# Recognition of a YCII-related domain by a nanobody

A phenylalanine sits in a surface loop of the YCII-related domain-containing protein from Tremellomycetes, with a proline beside it and an acidic helix just beyond. This patch was the target of a 113-residue nanobody. All structures and outcomes described here were computed, and none was measured.

Target sequence: MPRFMVYAPDYPNVLEARMKVRPRHVERAKPDLAGGVNVYGGAFLPKAGSKAREAKLPEGAVNYAGSFMVYIFPTVDDVWARLKSDVFWTEGIWDKERVIVEELID

Starting nanobody: DVQLVESGGGLVQPGGSLRLSCAASESISDLDIFAWYRQGPGEQRELVAVIGTRDGTAYADSVKGRFTISRDNAKNMVYLLMSNLRPEDTAVYYCNRIGDSPWGQGTQVTVSS

Computed backbone of the complex, before any changes:
Amino acid sequence: MPRFMVYAPDYPNVLEARMKVRPRHVERAKPDLAGGVNVYGGAFLPKAGSKAREAKLPEGAVNYAGSFMVYIFPTVDDVWARLKSDVFWTEGIWDKERVIVEELID
Amino acid sequence: DVQLVESGGGLVQPGGSLRLSCAASESISDLDIFAWYRQGPGEQRELVAVIGTRDGTAYADSVKGRFTISRDNAKNMVYLLMSNLRPEDTAVYYCNRIGDSPWGQGTQVTVSS
């Protein structure tokens, strides 16, 4: 089955907004993970040694820089449809101009 | 979440064919993505076939060329046509809409001489 990687970096200064909508994002991702069409999903950190990585955060905040996923779908268009329906897309968390989708070699 | 009911399973000889059906409780459209899964005895549930938003299809290597996923939106049905069945295809088969959480009861397929 075709596999696609997704690199979805966040806009700057969206941590509070991301945390607010994250419960809806996680609930939507659960059936995809359980059903095996989302073979990997997680948040990634700012680059080690960067100003963003070393920034002091308010208590309880998590230092997210974006999301990374691997999906199984028939086509790349299916991947984009899934991304564009996600609350992280619709609520302006993922930087729409920097999202990258690539098909993985078997 | 849509309710999905699997049917069409049974006992079949090696090399035989079956068509599984998946009946949806509500209208389905080309925007929905459906998949068939199977779970053999003592095994994890595995993804078998996917039909995408524009009827693009993908299959697990173990069933490619033998199984065909399709749908009929007018009838609220998703199908799995299984051909050249093997003992290794013995499993409970489930369908689901991608993004939905509840699993149906499935339909048993047994391939035995």

Residues are numbered sequentially along each chain, without an antibody numbering scheme. In the starting model, the nanobody's Ile33 (CDR1) and Ile98 (CDR3) lay against that phenylalanine, the target's Phe73. Thr53 (CDR2) hydrogen-bonded to the target's Asp78, and the backbone of Gly99 (CDR3) to its Asp32. Framework residues met the target's Met1 and Gly35.

All swaps were in the nanobody. Each variant was made from, and compared with, the best design so far, called the reference.

## Gly99→Tyr and Asp100→Ser

With these neighboring CDR3 swaps, the variant was a far poorer predicted binder. Gly99 had bonded to the target's Asp32, while Asp100 only grazed its Pro31. No reliable binding arrangement emerged. A tyrosine ring may have been too large so near the target's helix, though the paired swaps could not be separated.

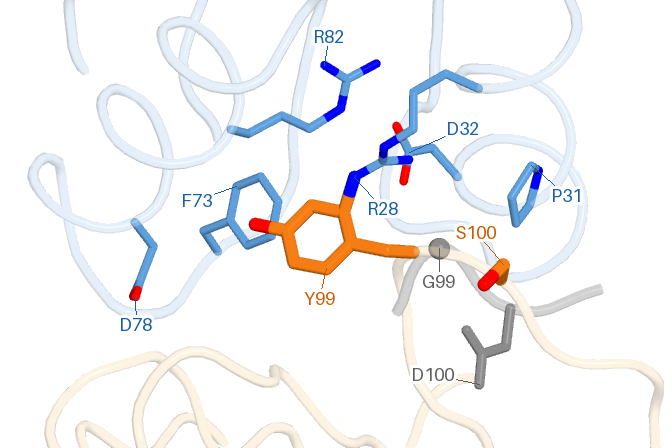
Gly99→Tyr and Asp100→Ser near the target's Arg28, Pro31, Asp32 and Arg82, with old side chains gray, new ones orange and target residues blue. In every panel, a dashed line is a polar contact in that particular model; only those that persist from model to model count as bonds in the text.

## Gly56→Phe and Ile98→Leu

Phenylalanine in CDR2 together with leucine in CDR3 ranked much worse. Gly56 had skimmed the target's Pro74, and Ile98 had rested on its Val37 and Phe73. The variant could not be placed with confidence. Added bulk at 56 or altered branching at 98 could have spoiled the fit.

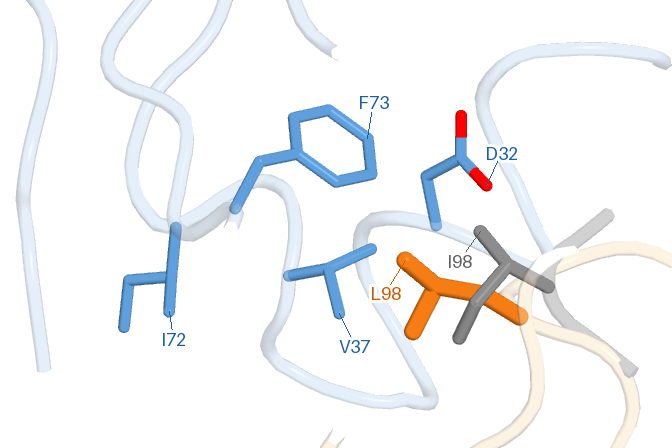
Ile98→Leu, laid onto the reference pose, beside the target's Val37, Ile72 and Phe73.

## Gly56→Ser and Ile98→Val

The calculation favored serine and valine at these CDR2 and CDR3 positions, and the variant became the reference. Ser56 settled against the target's Pro74 and hydrogen-bonded to Asp78, as a small hydroxyl side chain can. Val98 kept the contacts with Val37 and Phe73 despite having one carbon fewer.

The framework contacts also shifted. The nanobody's Asp1 gained a salt bridge to the target's Arg28, and Leu47 a backbone hydrogen bond to Gly35. Tyr37 traded its contact and bond with Gly35 for contact with Gly36, and Val50 left Met1. Neither swap could be credited alone.

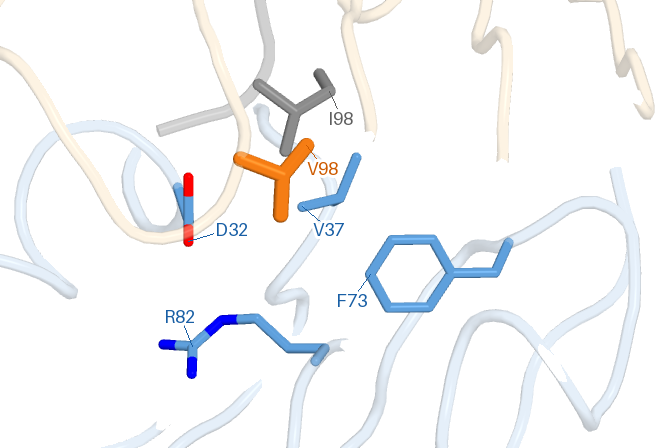
Ile98→Val among the target's Asp32, Val37, Phe73 and Arg82.

## Ser56→Met and Pro102→Ser

This CDR2 and CDR3 pair was strongly disfavored. Met56 reached the target's Thr75 but gave up serine's Pro74 contact and Asp78 bond, which its nonpolar side chain could not replace. Ser102 lost proline's slight touch on Pro31, and the salt bridge from the nanobody's Asp1 to Arg28 disappeared.

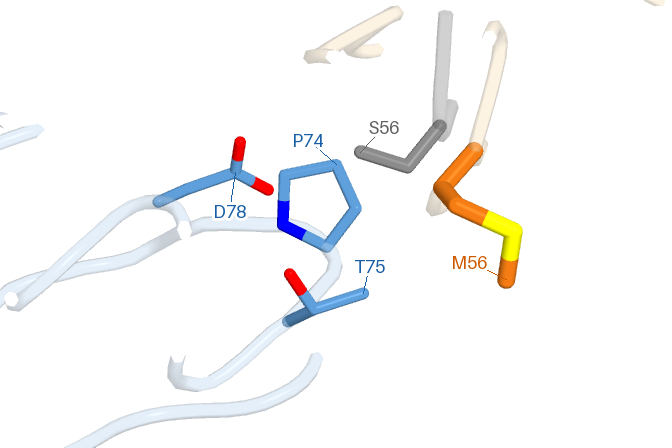
Ser56→Met near the target's Pro74, Thr75 and Asp78.

## Thr57→Phe and Gly99→Ala

Swapping CDR2's Thr57 and CDR3's Gly99 left the ranking about level, and the reference stayed. Phe57, like threonine, hardly reached the target's Pro74. Ala99 preserved the backbone bond to Asp32 and added contact with Arg82, suggesting room for a methyl group there.

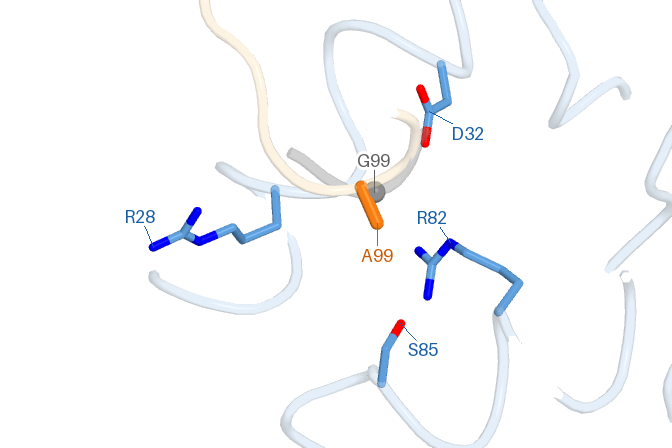
Gly99→Ala near the target's Arg28, Asp32 and Arg82.

## Gly52→Ile and Gly99→Trp

Replacing these glycines in CDR2 and CDR3 gave a far poorer predicted binder. Gly52 had lain lightly against the target's Pro74 and Asp78, and Gly99 had bonded to Asp32. No dependable pose was found, plausibly because the larger side chains kept the loops from approaching closely.

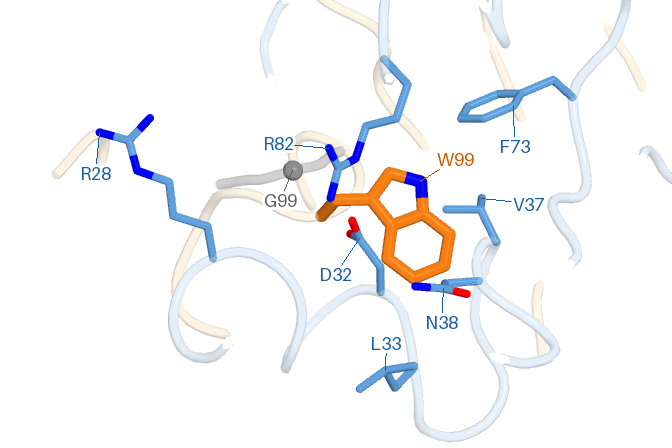
Gly99→Trp, laid onto the reference pose, near the target's Asp32, Val37, Phe73 and Arg82.

## Arg54→Gly and Ser101→Gly

Introducing glycines into CDR2 and CDR3 gave a better predicted binder, which became the reference. Arg54 had only brushed the target's Asp77, and Gly54 made no lasting contact. Gly101 kept serine's faint touch on Pro31 and also grazed Arg28.

The gains appeared elsewhere: the nanobody's Asp100 formed a salt bridge with Arg28, and Tyr37 moved from the target's Gly36 to its Gly35 and Val37. Added backbone freedom may have let the loops settle differently.

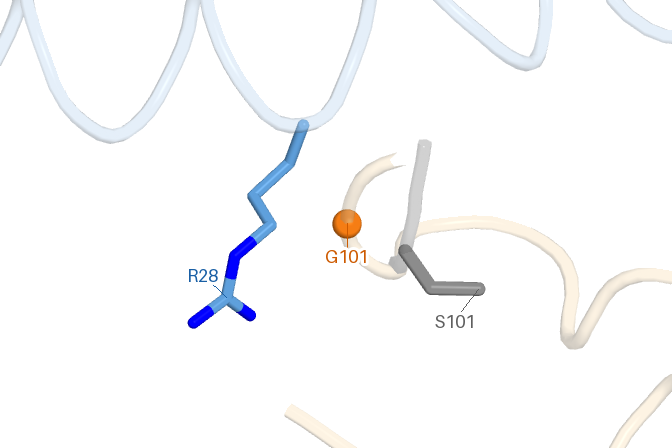
Ser101→Gly near the target's Arg28.

## Gly52→Asn and Val98→Ile

The ranking fell steeply with asparagine in CDR2 and isoleucine in CDR3. Gly52 had skirted the target's Pro74 and Asp78, and Val98 had covered Val37 and Phe73. The modelled placement became uncertain. Isoleucine had been accommodated in the starting design, which cast suspicion on Asn52 without isolating it.

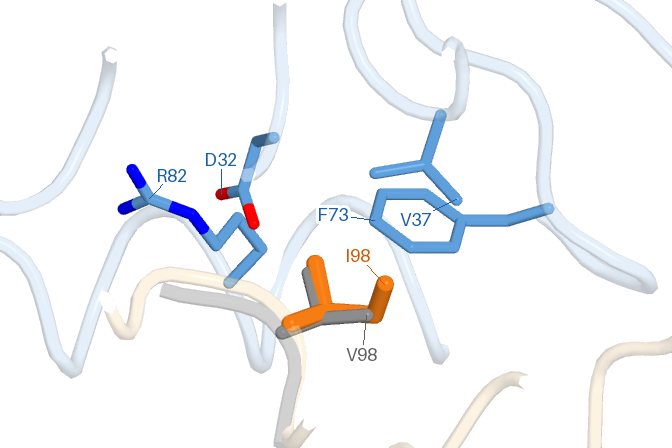
Val98→Ile, laid onto the reference pose, beside the target's Val37, Phe73 and Arg82.

## Ile33→Asn and Gly99→Asp

The calculation heavily disfavored these polar swaps in CDR1 and CDR3. Ile33 had leaned on the target's Phe73 and Asp78, and Gly99 had bonded to Asp32. No convincing complex resulted. Asparagine is a poor partner for an aromatic face, and Asp99 probably brought like charges together.

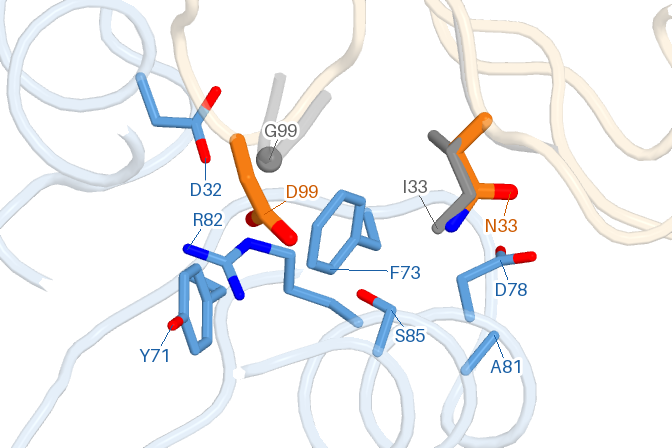
Ile33→Asn and Gly99→Asp, laid onto the reference pose, near the target's Asp32, Phe73, Asp78 and Arg82.

## Ile33→Phe and Asp100→Asn

This CDR1 and CDR3 variant ranked far worse. Phe33 kept the target's Phe73 and Asp78 and reached Ala81, while neutral Asn100 lost the Arg28 salt bridge and merely grazed Pro31. The nanobody's Asp1 also lost its bridge, Tyr37 left Val37, and Trp103 left Ala34. The larger ring may have displaced the framework, offsetting its own added contact.

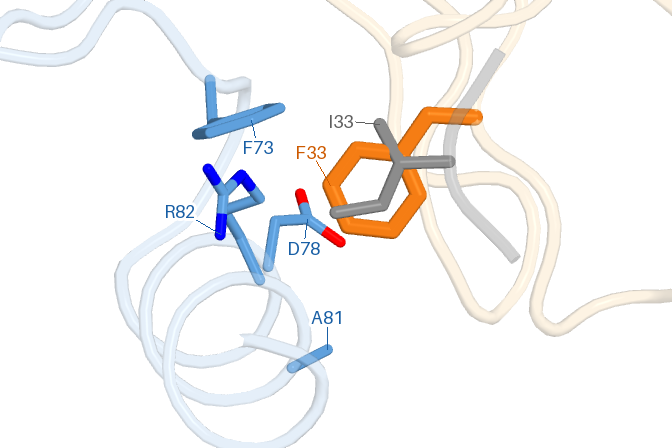
Ile33→Phe beside the target's Phe73, Asp78, Ala81 and Arg82.

## Gly52→Leu and Ser56→Arg

Enlarging these CDR2 residues produced a much poorer predicted binder. Both had faced the target's Pro74 and Asp78, with Ser56 supplying a hydrogen bond. The variant had no trustworthy pose. Arginine might have complemented the acidic helix, but crowding probably outweighed any attraction.

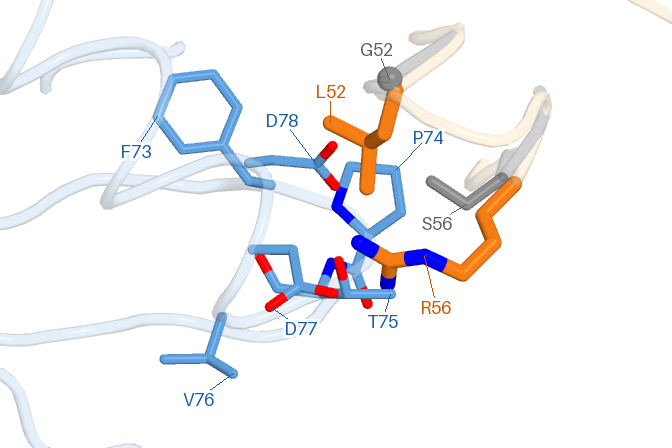
Ser56→Arg and Gly52→Leu, laid onto the reference pose, near the target's Pro74, Asp77 and Asp78.

## Gly52→Pro and Thr53→Ser

These adjacent CDR2 swaps were sharply disfavored. Gly52 had bordered the target's Pro74 and Asp78, and Thr53 had bonded to Asp78 through backbone and side chain. The model could not settle on a placement. Serine retains a hydroxyl, but proline restricts the backbone and may have bent the loop away.

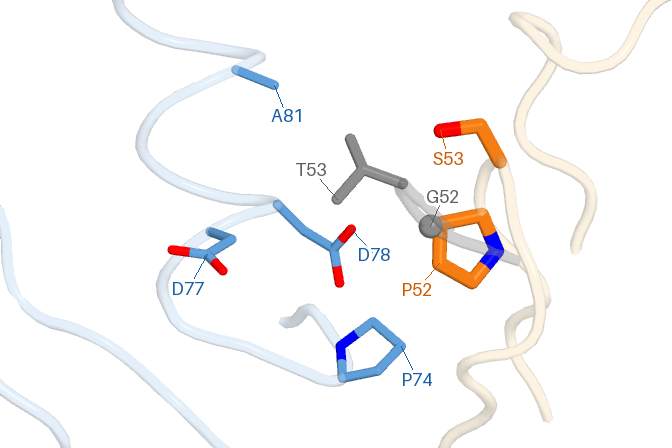
Gly52→Pro and Thr53→Ser near the target's Pro74, Asp77 and Asp78.

## Val98→Arg and Pro102→Asp

With these charges in CDR3, the variant ranked far below the reference. Val98 had fitted against the target's Val37 and Phe73, while Pro102 just met Pro31. No reliable pose remained. A long, charged arginine was probably ill suited to that nonpolar patch, particularly with the target's Arg82 nearby.

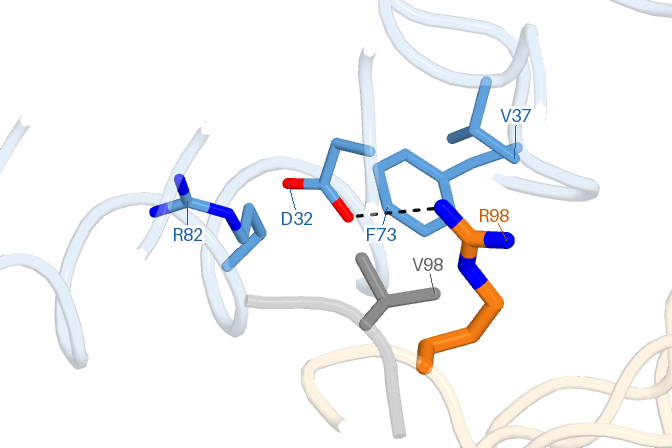
Val98→Arg among the target's Asp32, Val37, Phe73 and Arg82.

## Asn96→Val and Val98→Glu

This CDR3 combination made a much poorer predicted binder. Asn96 had lightly touched the target's Pro31 and Asp32, and Val98 had shielded Val37 and Phe73. The complex was left undefined. Burying glutamate against hydrocarbon would be costly, although Val96 may also have contributed.

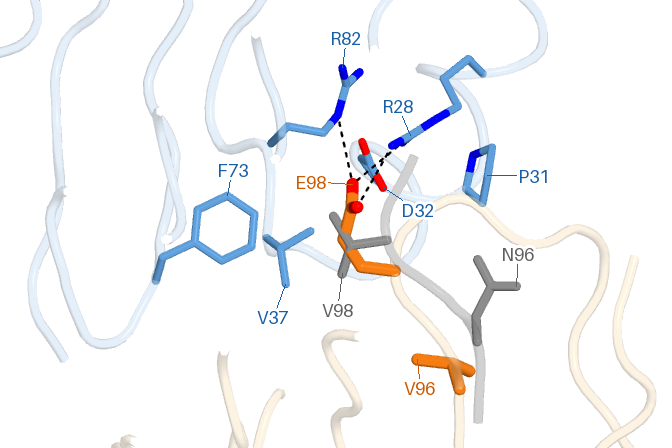
Val98→Glu and Asn96→Val near the target's Pro31, Asp32, Val37 and Phe73.

## Gly99→Glu and Asp100→Met

The calculation strongly disfavored these consecutive CDR3 swaps. Gly99 had bonded to the target's Asp32, and Asp100 had paired with Arg28. No credible arrangement was predicted. Methionine cannot form a salt bridge, and glutamate probably put both bulk and negative charge too near Asp32.

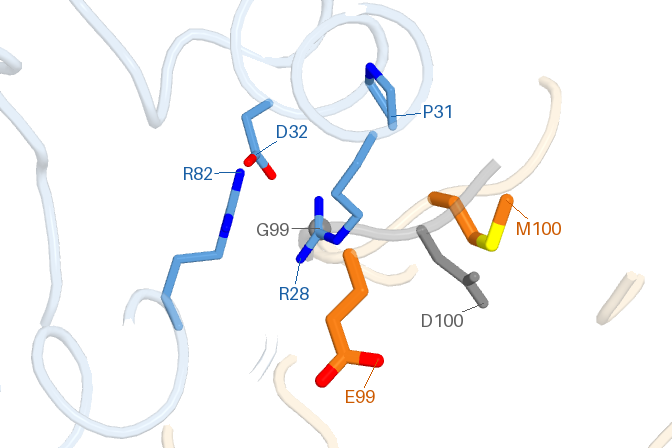
Gly99→Glu and Asp100→Met near the target's Arg28, Pro31, Asp32 and Arg82.

## Thr53→Ser and Val98→Ile

These conservative swaps in CDR2 and CDR3 ranked far worse. Ser53 kept the bonds to the target's Asp78, and Ile98 still met Val37 and Phe73, so local contacts did not explain the drop. Elsewhere, the nanobody's Val50 regained Met1, but Asp1 lost its Arg28 bridge, Leu47 its Gly35 bond and Tyr37 its Val37 contact. The Asp1 and Leu47 interactions had first appeared alongside Val98, hinting that the shorter side chain helped seat the framework.

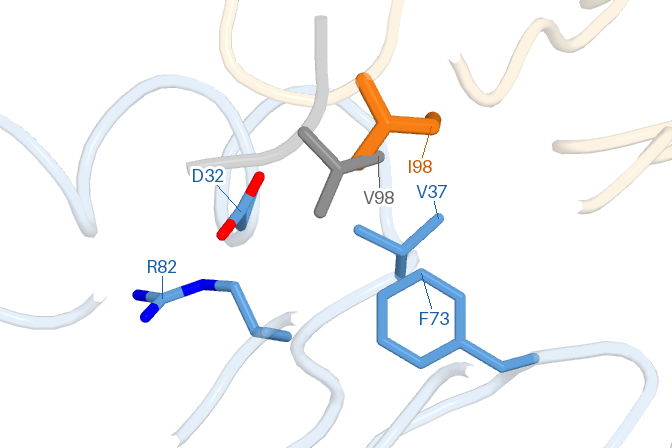
Val98→Ile among the target's Asp32, Val37, Phe73 and Arg82.

## Ala58→Ser and Asp100→Asn

Serine in CDR2 with asparagine in CDR3 ranked better and became the reference. Ser58 kept alanine's contacts with the target's Met1 and Pro74. Asn100 gave up the salt bridge, only skimming Arg28 and Pro31. The nanobody's Val98 gained contact with Arg82, while Trp103 left Ala34.

These contacts did not clearly account for the gain. They did suggest that the charge at 100 was dispensable, making Phe33 the likelier cause of the earlier drop with Asn100.

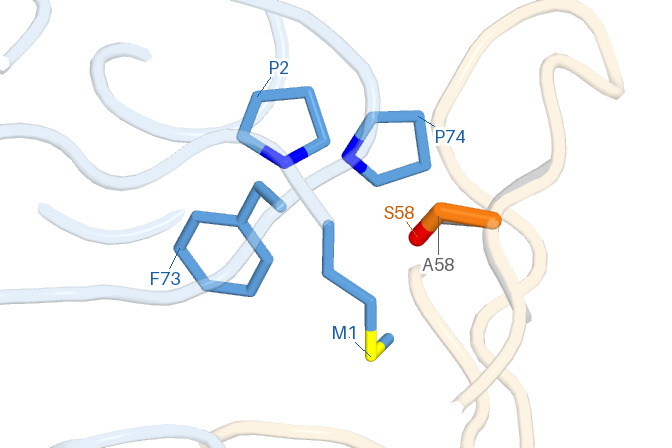
Ala58→Ser beside the target's Met1, Pro2, Phe73 and Pro74.

## Gly52→Leu and Gly101→Ala

Adding these side chains to CDR2 and CDR3 gave a far poorer predicted binder. Gly52 had edged the target's Pro74 and Asp78, and Gly101 its Arg28 and Pro31. The variant could not be positioned reliably. Every replacement of Gly52 had ended this way, pointing to a need for glycine's size or flexibility, though none was tested alone.

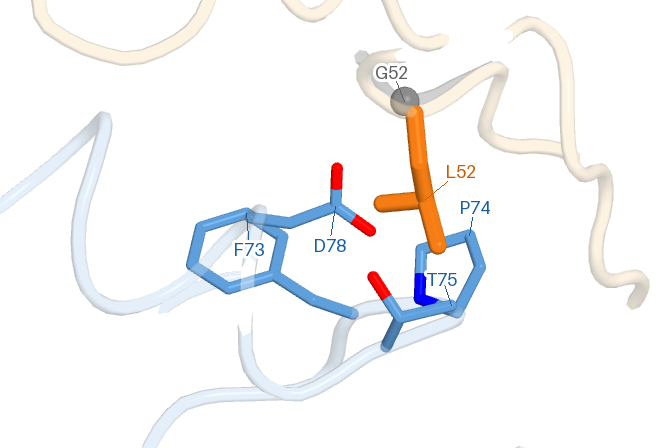
Gly52→Leu, laid onto the reference pose, near the target's Phe73, Pro74 and Asp78.

## The resulting design

The best design carried Arg54→Gly, Gly56→Ser, Ala58→Ser, Ile98→Val, Asp100→Asn and Ser101→Gly. It was a far better predicted binder than the starting nanobody, and its interface was modelled with confidence.

Final nanobody: DVQLVESGGGLVQPGGSLRLSCAASESISDLDIFAWYRQGPGEQRELVAVIGTGDSTSYADSVKGRFTISRDNAKNMVYLLMSNLRPEDTAVYYCNRVGNGPWGQGTQVTVSS

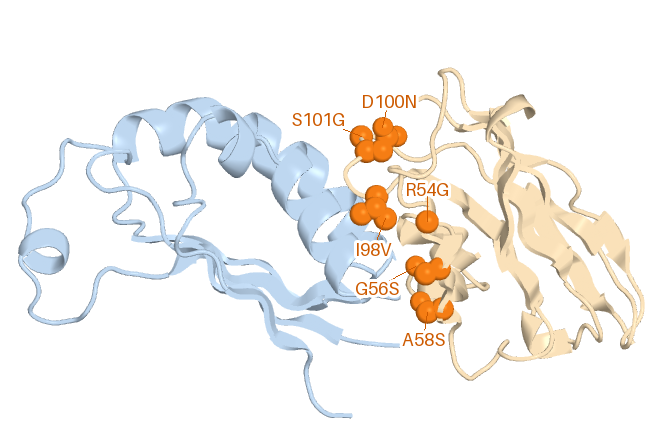
The whole final complex, with the target pale blue, the nanobody pale orange and side chains that differ from the start as orange spheres.

## What the predictions favor at this site

The predictions favored compact, branched hydrocarbon around the target's Phe73, supplied by the nanobody's Ile33 and Val98. Around that core, Thr53 bonded to the target's Asp78 and the Gly99 backbone to Asp32, while Val50 and Ser58 met Pro74. Small side chains suited CDR2, with glycine at 52 and serine at 56, although Ser56 was not among the final model's main contacts.

The framework carried much of the remainder. Asp1 paired with the target's Arg28, Leu47 bonded to Gly35 and lay against Met1, Gly36, Val37 and Ile72, and Tyr37 and Trp103 flanked Gly35.

Since swaps came in pairs, the cautions are inferences. The calculations argued against replacing Gly52, exceeding alanine at 99, placing long or bulky side chains at 56, putting charge or extra length at 98, and making 33 polar or aromatic. They favored small residues that let both loops and framework lie close to the target.